Side-chain replacements in a minibinder against a Dokdonia blue-light sensor

The target, from the Dokdonia protein "Sensors of blue-light using FAD": MLYSICYVSTLSNTLEDNELKELFDFCSSKNISKGITGVLLHNSGNFLQYFEGDEVRIKELYYSKIKKDTRHKNIITLFEKTIDVQYFTGYEAGFTSIIGENQTRSLRSYLNLLNYLDSAEMEALSKTVNSFLSAG

The starting minibinder, 94 residues long: SKLRKKIIKQIDKSAKKAVKEKGITFREYFLKLIERLLKYANKKEKKILELLYDTIKFDDPADDDVTSYVRAFDRLLKHFDDGLKEAALILAQQ

Backbone model:
Amino acid sequence: MLYSICYVSTLSNTLEDNELKELFDFCSSKNISKGITGVLLHNSGNFLQYFEGDEVRIKELYYSKIKKDTRHKNIITLFEKTIDVQYFTGYEAGFTSIIGENQTRSLRSYLNLLNYLDSAEMEALSKTVNSFLSAG
Amino acid sequence: SKLRKKIIKQIDKSAKKAVKEKGITFREYFLKLIERLLKYANKKEKKILELLYDTIKFDDPADDDVTSYVRAFDRLLKHFDDGLKEAALILAQQ
Repeated sequence: MLYSICYVSTLSNTLEDNELKELFDFCSSKNISKGITGVLLHNSGNFLQYFEGDEVRIKELYYSKIKKDTRHKNIITLFEKTIDVQYFTGYEAGFTSIIGENQTRSLRSYLNLLNYLDSAEMEALSKTVNSFLSAG
Repeated sequence: SKLRKKIIKQIDKSAKKAVKEKGITFREYFLKLIERLLKYANKKEKKILELLYDTIKFDDPADDDVTSYVRAFDRLLKHFDDGLKEAALILAQQ
């Protein structure tokens, strides 16, 4: 079973841009090795992460590791659900920097494509991403 | 399925050849391919191709990976009619 989780959180410590990039690259590398795909956004000290993969691995990662990780706090689950396919296989690194306007445009265009193809699974994510980016 | 696999195999091969021989990026190859395909696309297919074009155009240049672009394209093939699929095969063979 494929599964997806979307959550938001706040960094416990302020990071400089280079430290933030190193953290994202590390997280992306670990997710690829586990067959986990998705997107990770940062805006003003807040993260939005959407990730997808095998249900057992996704739930283990989220409930046993992410929610217990002291590097971030105020973790709020926005949604979790089963999915039919992995939508972000081209985003296997799982990182889209919101610092870059181009990467935001790429993500928005991809979400619009998925919505145009009548993918109900991506409607929630698209709404969430738009809300997250507007709050910054 | 048989036509889909043939298209994807040929696109992967052609993209790798173009990058190696012409010194372009995979991103540049796929943007050009989409531009050419737009000439053969109906209204729905044109919308799909335009959204894919912008997705690739604004993607992180550091993530120039043929596998990602081929997967994205492969996922969309089921939404293309046979005319556009045949055009994709022919263009990838050039």

The site consists mainly of a target helix running from Asn102 to Leu117, with a neighbouring loop and strand from Thr89 to Thr96. The binder faces it with its third and fourth helices and the loop between them. All structures here are predicted, and the binding outcomes are computed from them, not measured. Each variant is made from, and compared with, the best design so far, called the template.

1. Binder Ile48, in the third helix, rests against target Leu113, Tyr116 and Leu117. Is predicted binding worse or better with threonine in place of Ile48? Far worse. The variant cannot be placed reliably on the target. Threonine is probably too small and polar to cover this hydrophobic patch.

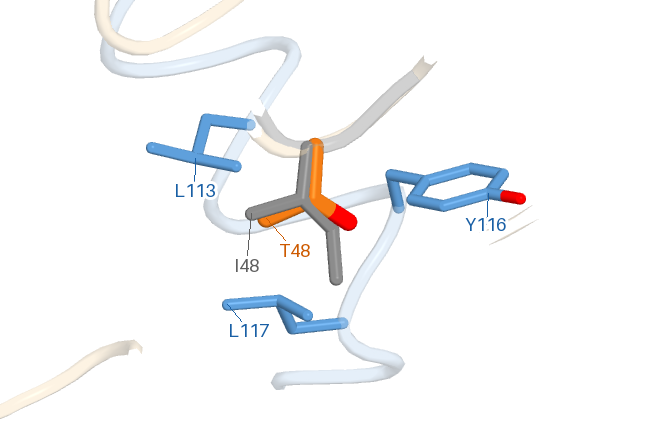
Threonine (orange) in place of Ile48 (gray), overlaid on the template's pose, with target Leu113, Tyr116 and Leu117 (blue). Here and below, any dashes link polar atoms that lie close in one sampled model; some don't hold up in repeat predictions, and the text doesn't count them.

2. Binder Asp59, in the loop, only grazes target Ser106. Does the variant with serine in place of Asp59 outperform the template at predicted binding? Yes, it does, and it becomes the template. Ser59 touches Ser106 just as lightly, so contacts do not explain the gain. Shedding a negative charge from this acidic loop may help.

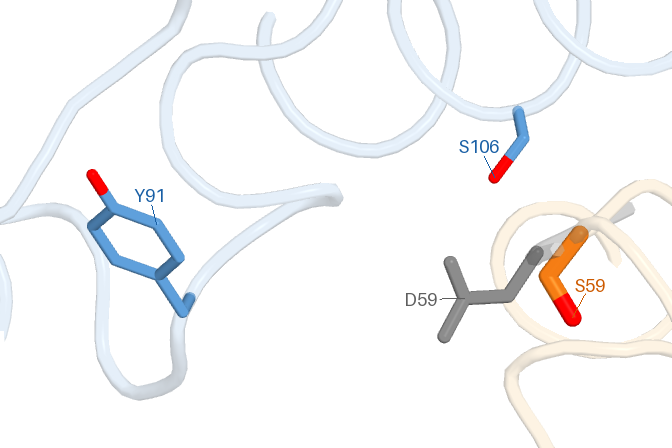
Serine in place of Asp59, with target Tyr91 and Ser106.

3. In the third helix, binder Lys47 lies against target Tyr116, while binder Thr55 hydrogen-bonds with target Ser106, Ser109 and Tyr110. Should you expect tyrosine in place of Lys47 and asparagine in place of Thr55 to leave binding intact, or change it? Expect a large change for the worse. No dependable model of the complex emerges. Disturbing the threonine's hydrogen bonds is a plausible cause, but either replacement could be responsible.

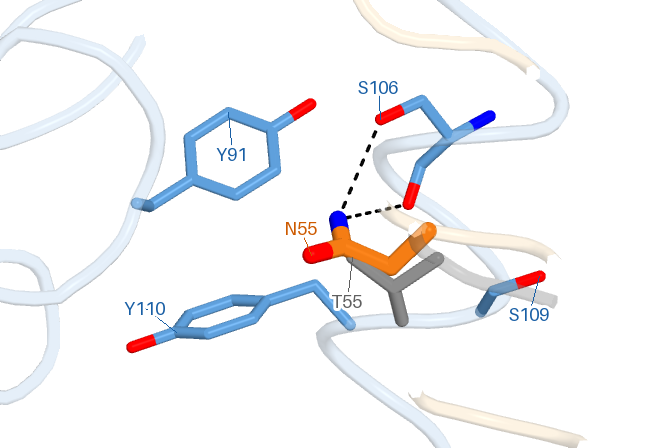
Asparagine in place of Thr55, with target Tyr91, Ser106, Ser109 and Tyr110.

4. Binder His79, in the fourth helix, leans on target Leu117. How would predicted binding shift with isoleucine in place of His79? It would likely weaken greatly. The binder's position becomes uncertain. Although isoleucine seems a natural partner for leucine, the site may prefer histidine's flat ring or its polarity.

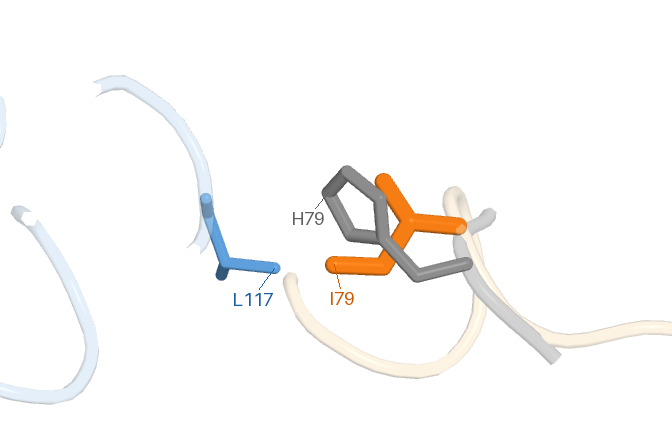
Isoleucine in place of His79, overlaid on the template's pose, with target Leu117.

5. Binder Ser68, in the fourth helix, brushes target Thr89, Gly90 and Tyr91, while binder His79 meets target Leu117. With valine in place of Ser68 and isoleucine in place of His79, would you predict a stronger or weaker binder? Much weaker. Val68 settles against target Gly90, Tyr91 and Glu92, and Ile79 still reaches Leu117. However, binder Ile48 parts from target Leu113 and Leu117, and binder Leu51 loses its hydrogen bond to target Ser109. Ile79 is harmful alone and may account for the decline; valine does not rescue it.

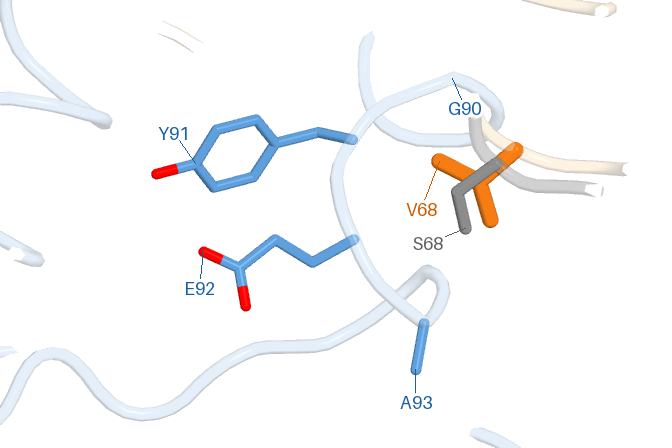
Valine in place of Ser68, with target Gly90, Tyr91, Glu92 and Ala93.

6. In the third helix, binder Leu51 touches target Ser109, Asn112 and Leu113, and binder Phe58 lies across target Asn102, Arg105 and Ser106. Does isoleucine in place of Leu51, with aspartate in place of Phe58, raise, lower or preserve predicted binding? It lowers it sharply. No trustworthy arrangement is found. Reshaping one hydrophobic side chain and trading another for a charge could each spoil the fit, and their effects cannot be separated here.

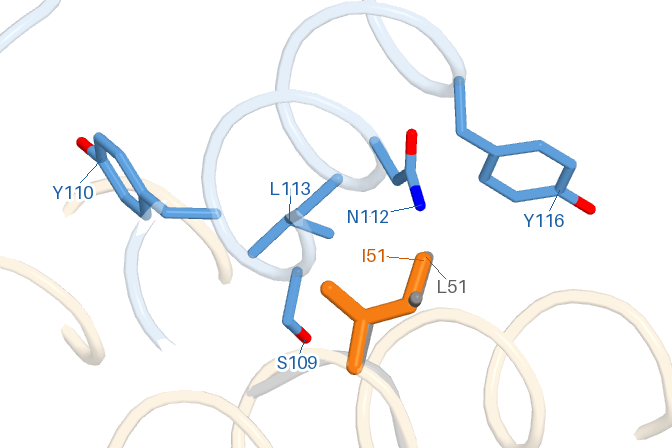
Isoleucine in place of Leu51, overlaid on the template's pose, with target Ser109, Tyr110, Asn112, Leu113 and Tyr116.

7. Binder Leu51 sits against target Asn112 and Leu113, and its backbone hydrogen-bonds to target Ser109. Is predicted binding worse or better with valine in place of Leu51? Far worse. The model settles on no clear complex. Valine is shorter and branches next to the backbone, so it probably reaches less far and suits the helix less well.

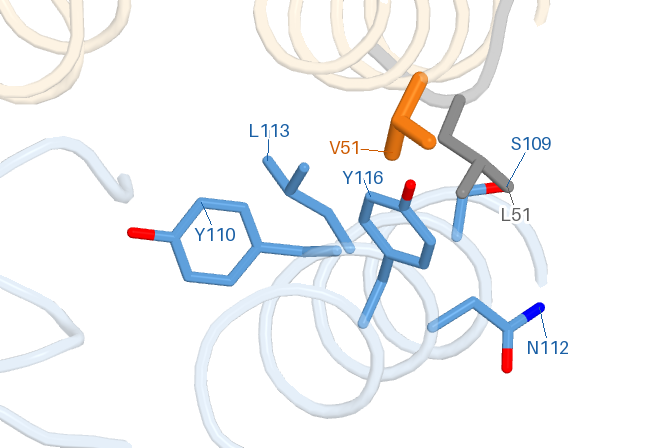
Valine in place of Leu51, with target Ser109, Tyr110, Asn112, Leu113 and Tyr116.

8. Binder Asp63, in the loop, has no consistent contact with the target. Is the variant with lysine in place of Asp63 predicted to outperform the template at binding? Yes, and Lys63 is carried forward with Ser59. The lysine only skims target Ala93, which hardly explains the gain. Reversing the charge may make the loop a better neighbour for the acidic target residue Glu92.

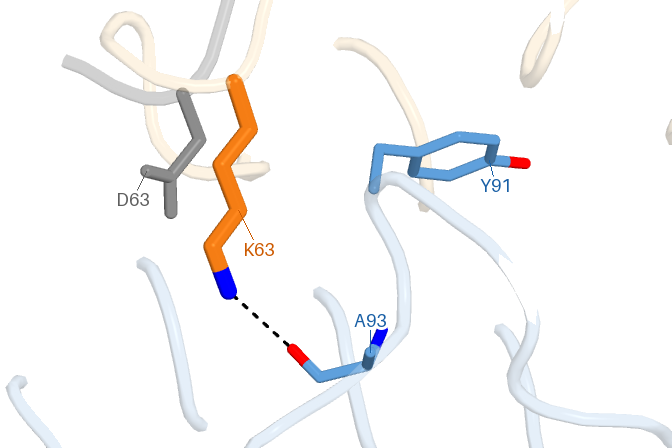
Lysine in place of Asp63, with target Tyr91 and Ala93.

9. Binder Phe58 covers target Asn102, Arg105 and Ser106. Should you expect isoleucine in place of Phe58 to leave binding intact, or change it? Expect it to change, much for the worse. The variant has no well-defined position on the target. Hydrophobicity alone seems insufficient here, perhaps because a flat ring lies along these polar side chains better than a branched group can.

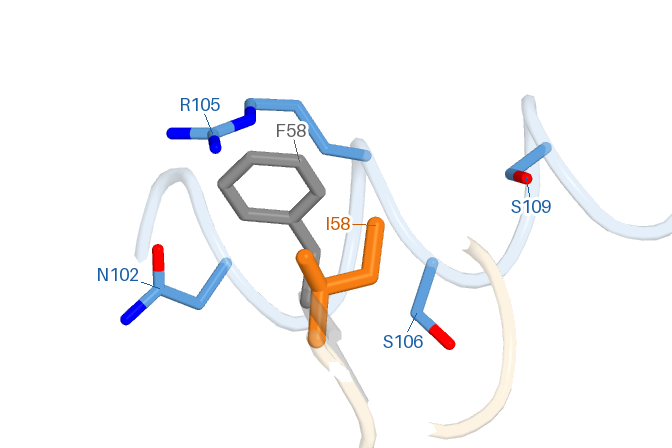
Isoleucine in place of Phe58, with target Asn102, Arg105, Ser106 and Ser109.

10. Binder Asp60, in the loop, lightly touches target Gln103. How would predicted binding shift if the binder took on tyrosine in place of Asp60? It would probably not shift, and the template stays. Tyr60 rests on Gln103 and makes a backbone hydrogen bond to target Glu92, which binder Ser59 and Ser68 now also engage. Added contacts in a model need not mean a better design.

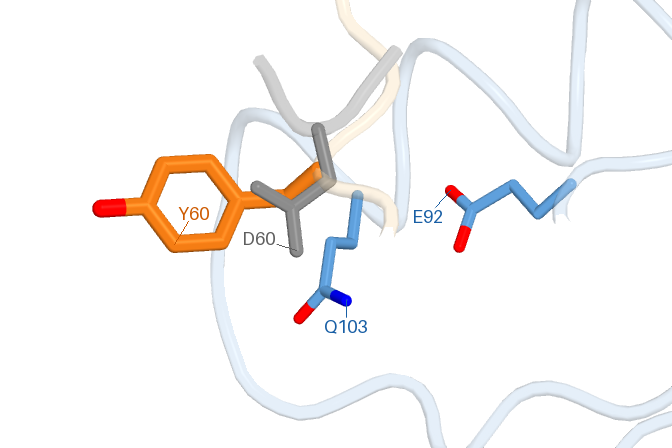
Tyrosine in place of Asp60, with target Glu92 and Gln103.

11. Binder Lys44, early in the third helix, lies against target Tyr116. With valine in place of Lys44, would you predict a stronger or weaker binder? Neither; it is comparable, and Lys44 stays. Val44 scarcely reaches Tyr116, while binder Leu52 gains contact with target Leu113, and binder Ser59 and Asp60 with target Glu92. The lysine's contact appears dispensable, or is offset by these others.

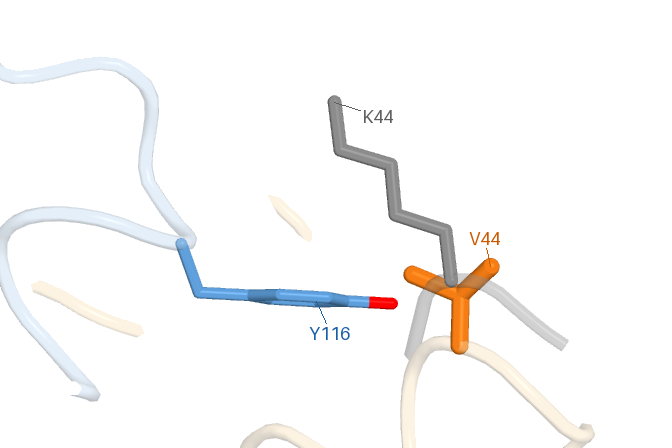
Valine in place of Lys44, with target Tyr116.

12. The ring of binder Phe58 spans target Asn102, Arg105 and Ser106. Does valine in place of Phe58 raise, lower or preserve predicted binding? It lowers it greatly. As with isoleucine, no reliable complex is modelled, which suggests again that a side chain branched next to the backbone is a poor substitute for the ring.

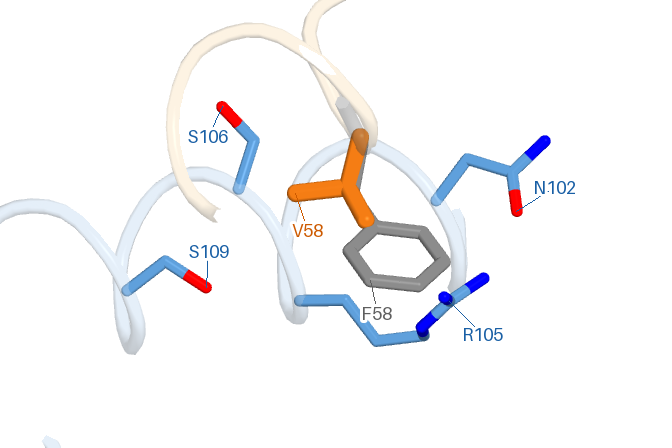
Valine in place of Phe58, with target Asn102, Arg105, Ser106 and Ser109.

13. Binder Ile48 nestles among target Leu113, Tyr116 and Leu117. Is predicted binding worse or better with tyrosine in place of Ile48? Neither; it is about unchanged, and Ile48 stays. Tyr48 keeps the same partners. Binder Leu52, Ser59 and Asp60 gain the contacts seen in variant 11, while binder Leu51 and Thr55 lose their hydrogen bonds to target Ser109. Set beside threonine, this suggests that position 48 needs nonpolar bulk more than one exact shape.

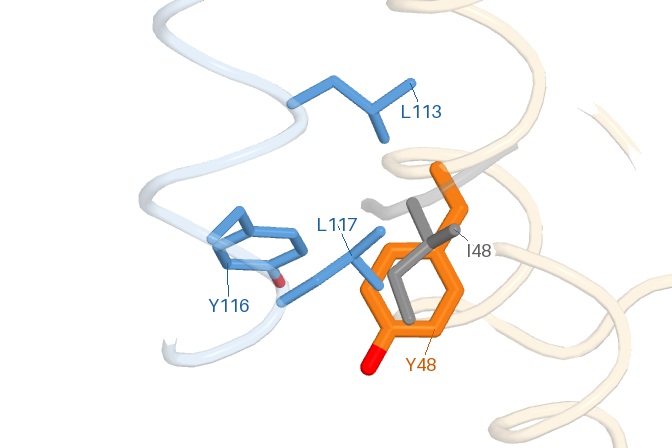
Tyrosine in place of Ile48, with target Leu113, Tyr116 and Leu117.

14. Binder Lys47 flanks target Tyr116. Does the variant with tryptophan in place of Lys47 outperform the template at predicted binding? No, it underperforms. Trp47 still meets Tyr116, and the changes elsewhere match those of the neutral variant 13, so contacts do not explain the decline. Lysine's charge or flexibility may suit this edge of the interface better than a large ring.

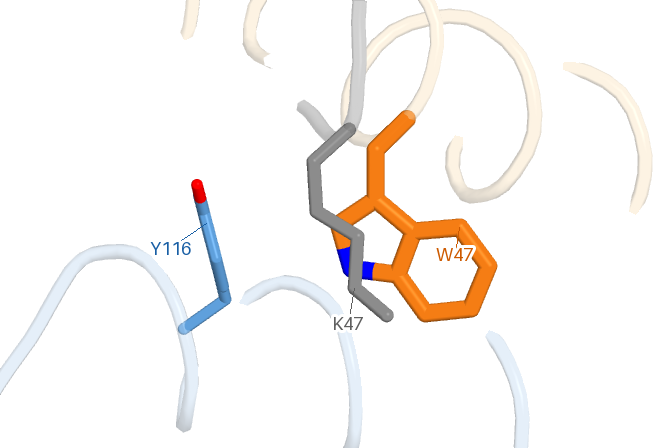
Tryptophan in place of Lys47, with target Tyr116.

15. Binder Lys47 touches target Tyr116, and binder Leu76, in the fourth helix, touches target Leu113. Should you expect serine in place of Lys47 and phenylalanine in place of Leu76 to leave binding intact, or change it? Expect it to become far worse. Ser47 keeps contact with Tyr116, and Phe76 spreads over target Tyr110, Leu113, Leu114 and Leu117, but binder Leu51 and Thr55 lose their bonds to target Ser109. The ring may crowd the interface, though losing the lysine could also matter.

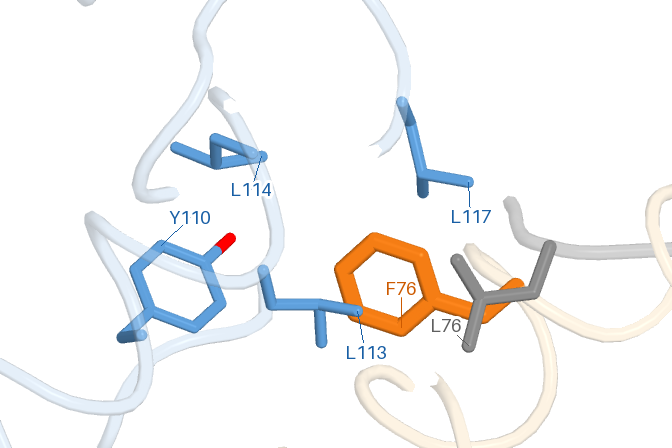
Phenylalanine in place of Leu76, with target Tyr110, Leu113, Leu114 and Leu117.

16. In the fourth helix, binder Arg71 touches target Thr89 and hydrogen-bonds to its backbone. Binder Arg75 lies on target Tyr87 and hydrogen-bonds to target Tyr110 and the backbone of target Gln86. How would predicted binding shift with lysine in place of Arg71 and methionine in place of Arg75? It would probably strengthen, and both replacements enter the template. The arginines' hydrogen bonds disappear, Lys71 stays against Thr89, and Met75 reaches target Leu113, Leu114 and Leu117. Binder Leu52, Ser59 and Asp60 again gain the contacts of variant 11. A flexible nonpolar chain covering the leucines is a plausible reason for the gain, but neither replacement is tested alone.

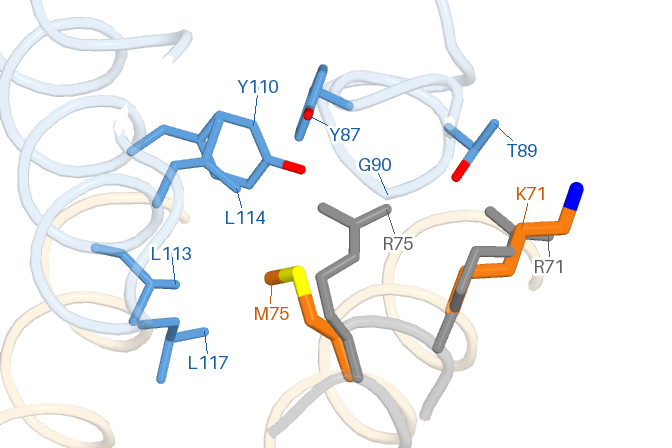
Methionine in place of Arg75 and lysine in place of Arg71, with target Tyr87, Thr89, Gly90, Tyr110, Leu113, Leu114 and Leu117.

17. Binder Asp65, in the loop, rests against target Ala93. With serine in place of Asp65, would you predict a stronger or weaker binder? Neither; it is comparable to before, and Asp65 stays. Ser65 makes no lasting contact with the target, so the contact with Ala93 seems to matter little. Removing a loop acid does not always help.

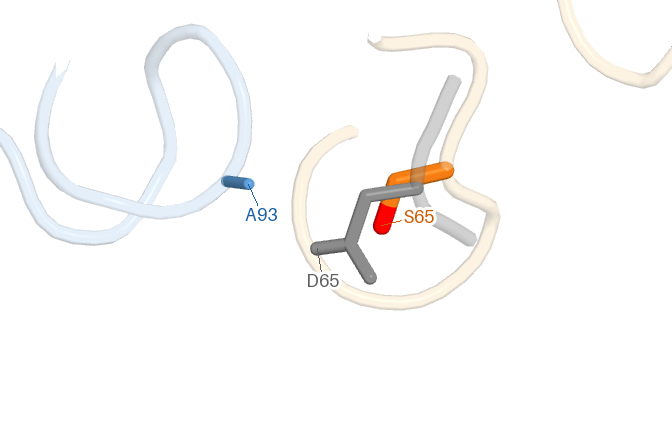
Serine in place of Asp65, with target Ala93.

18. Binder Phe58 lies over target Asn102, Arg105 and Ser106. Binder Asp60 now hydrogen-bonds to target Gln103 and, through its backbone, to target Glu92, whose like charge is close by. Does serine in place of Phe58, with glutamate in place of Asp60, raise, lower or preserve predicted binding? It lowers it. Ser58 retains only Arg105 and Ser106, and Glu60 has no stable partner. Binder Ser59 and Lys63 part from Glu92, though binder Ser68 engages it, and Lys63 loses a hydrogen bond to the backbone of target Phe95. Either replacement may be responsible. The decline is milder than with isoleucine or valine at position 58, so side-chain size alone is unlikely to explain that position.

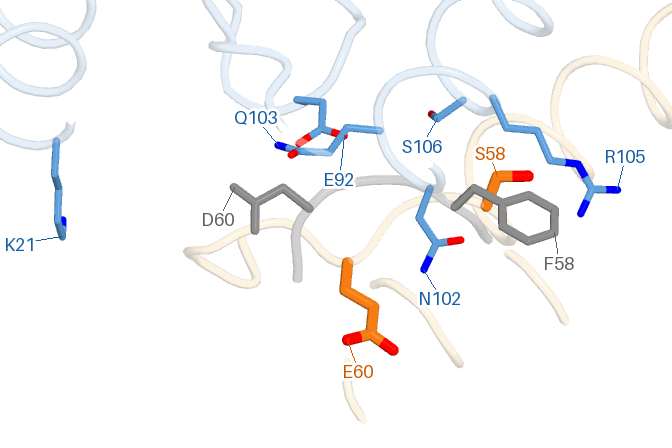
Serine in place of Phe58 and glutamate in place of Asp60, with target Lys21, Glu92, Asn102, Gln103, Arg105 and Ser106.

The best design overall is variant 16, which carries Ser59, Lys63, Lys71 and Met75. Its interface is modelled with confidence, and it is predicted to bind far better than the starting design.

Its sequence: SKLRKKIIKQIDKSAKKAVKEKGITFREYFLKLIERLLKYANKKEKKILELLYDTIKFSDPAKDDVTSYVKAFDMLLKHFDDGLKEAALILAQQ

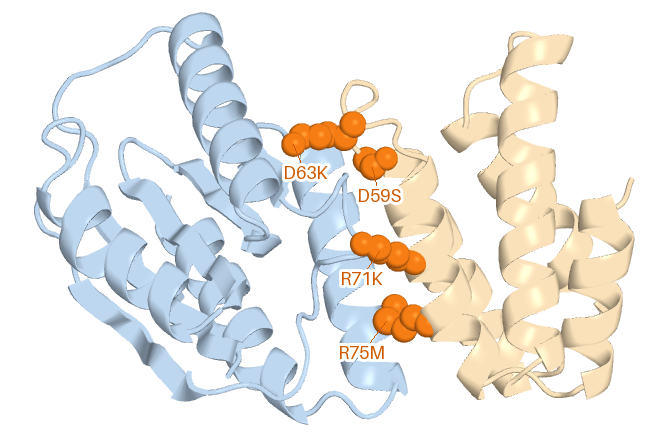
The whole final complex, with the target pale blue, the binder pale orange and the side chains that differ from the start as orange spheres.

The predictions favor a binder that covers target Leu113, Leu114, Tyr116 and Leu117 with sizeable nonpolar side chains. In the binder, that means isoleucine or tyrosine at position 48 and leucine at 51, with methionine at 75 and leucine at 76 supported only by paired replacements. At the rim they favor keeping Lys47 and His79. Toward the polar end of the target helix they favor the flat ring of binder Phe58 and, less certainly, the hydrogen-bonding Thr55. In the binder's loop they prefer serine at 59 and lysine at 63 to aspartate, while positions 60 and 65, like 44 in the third helix, each tolerate the single replacement tried.

The predictions argue against small side chains at binder positions 48 and 51, isoleucine or valine at 58, isoleucine at 79 and tryptophan at 47. They also caution against judging a variant by the contacts it adds, since the same new contacts appear in better, unchanged and worse designs.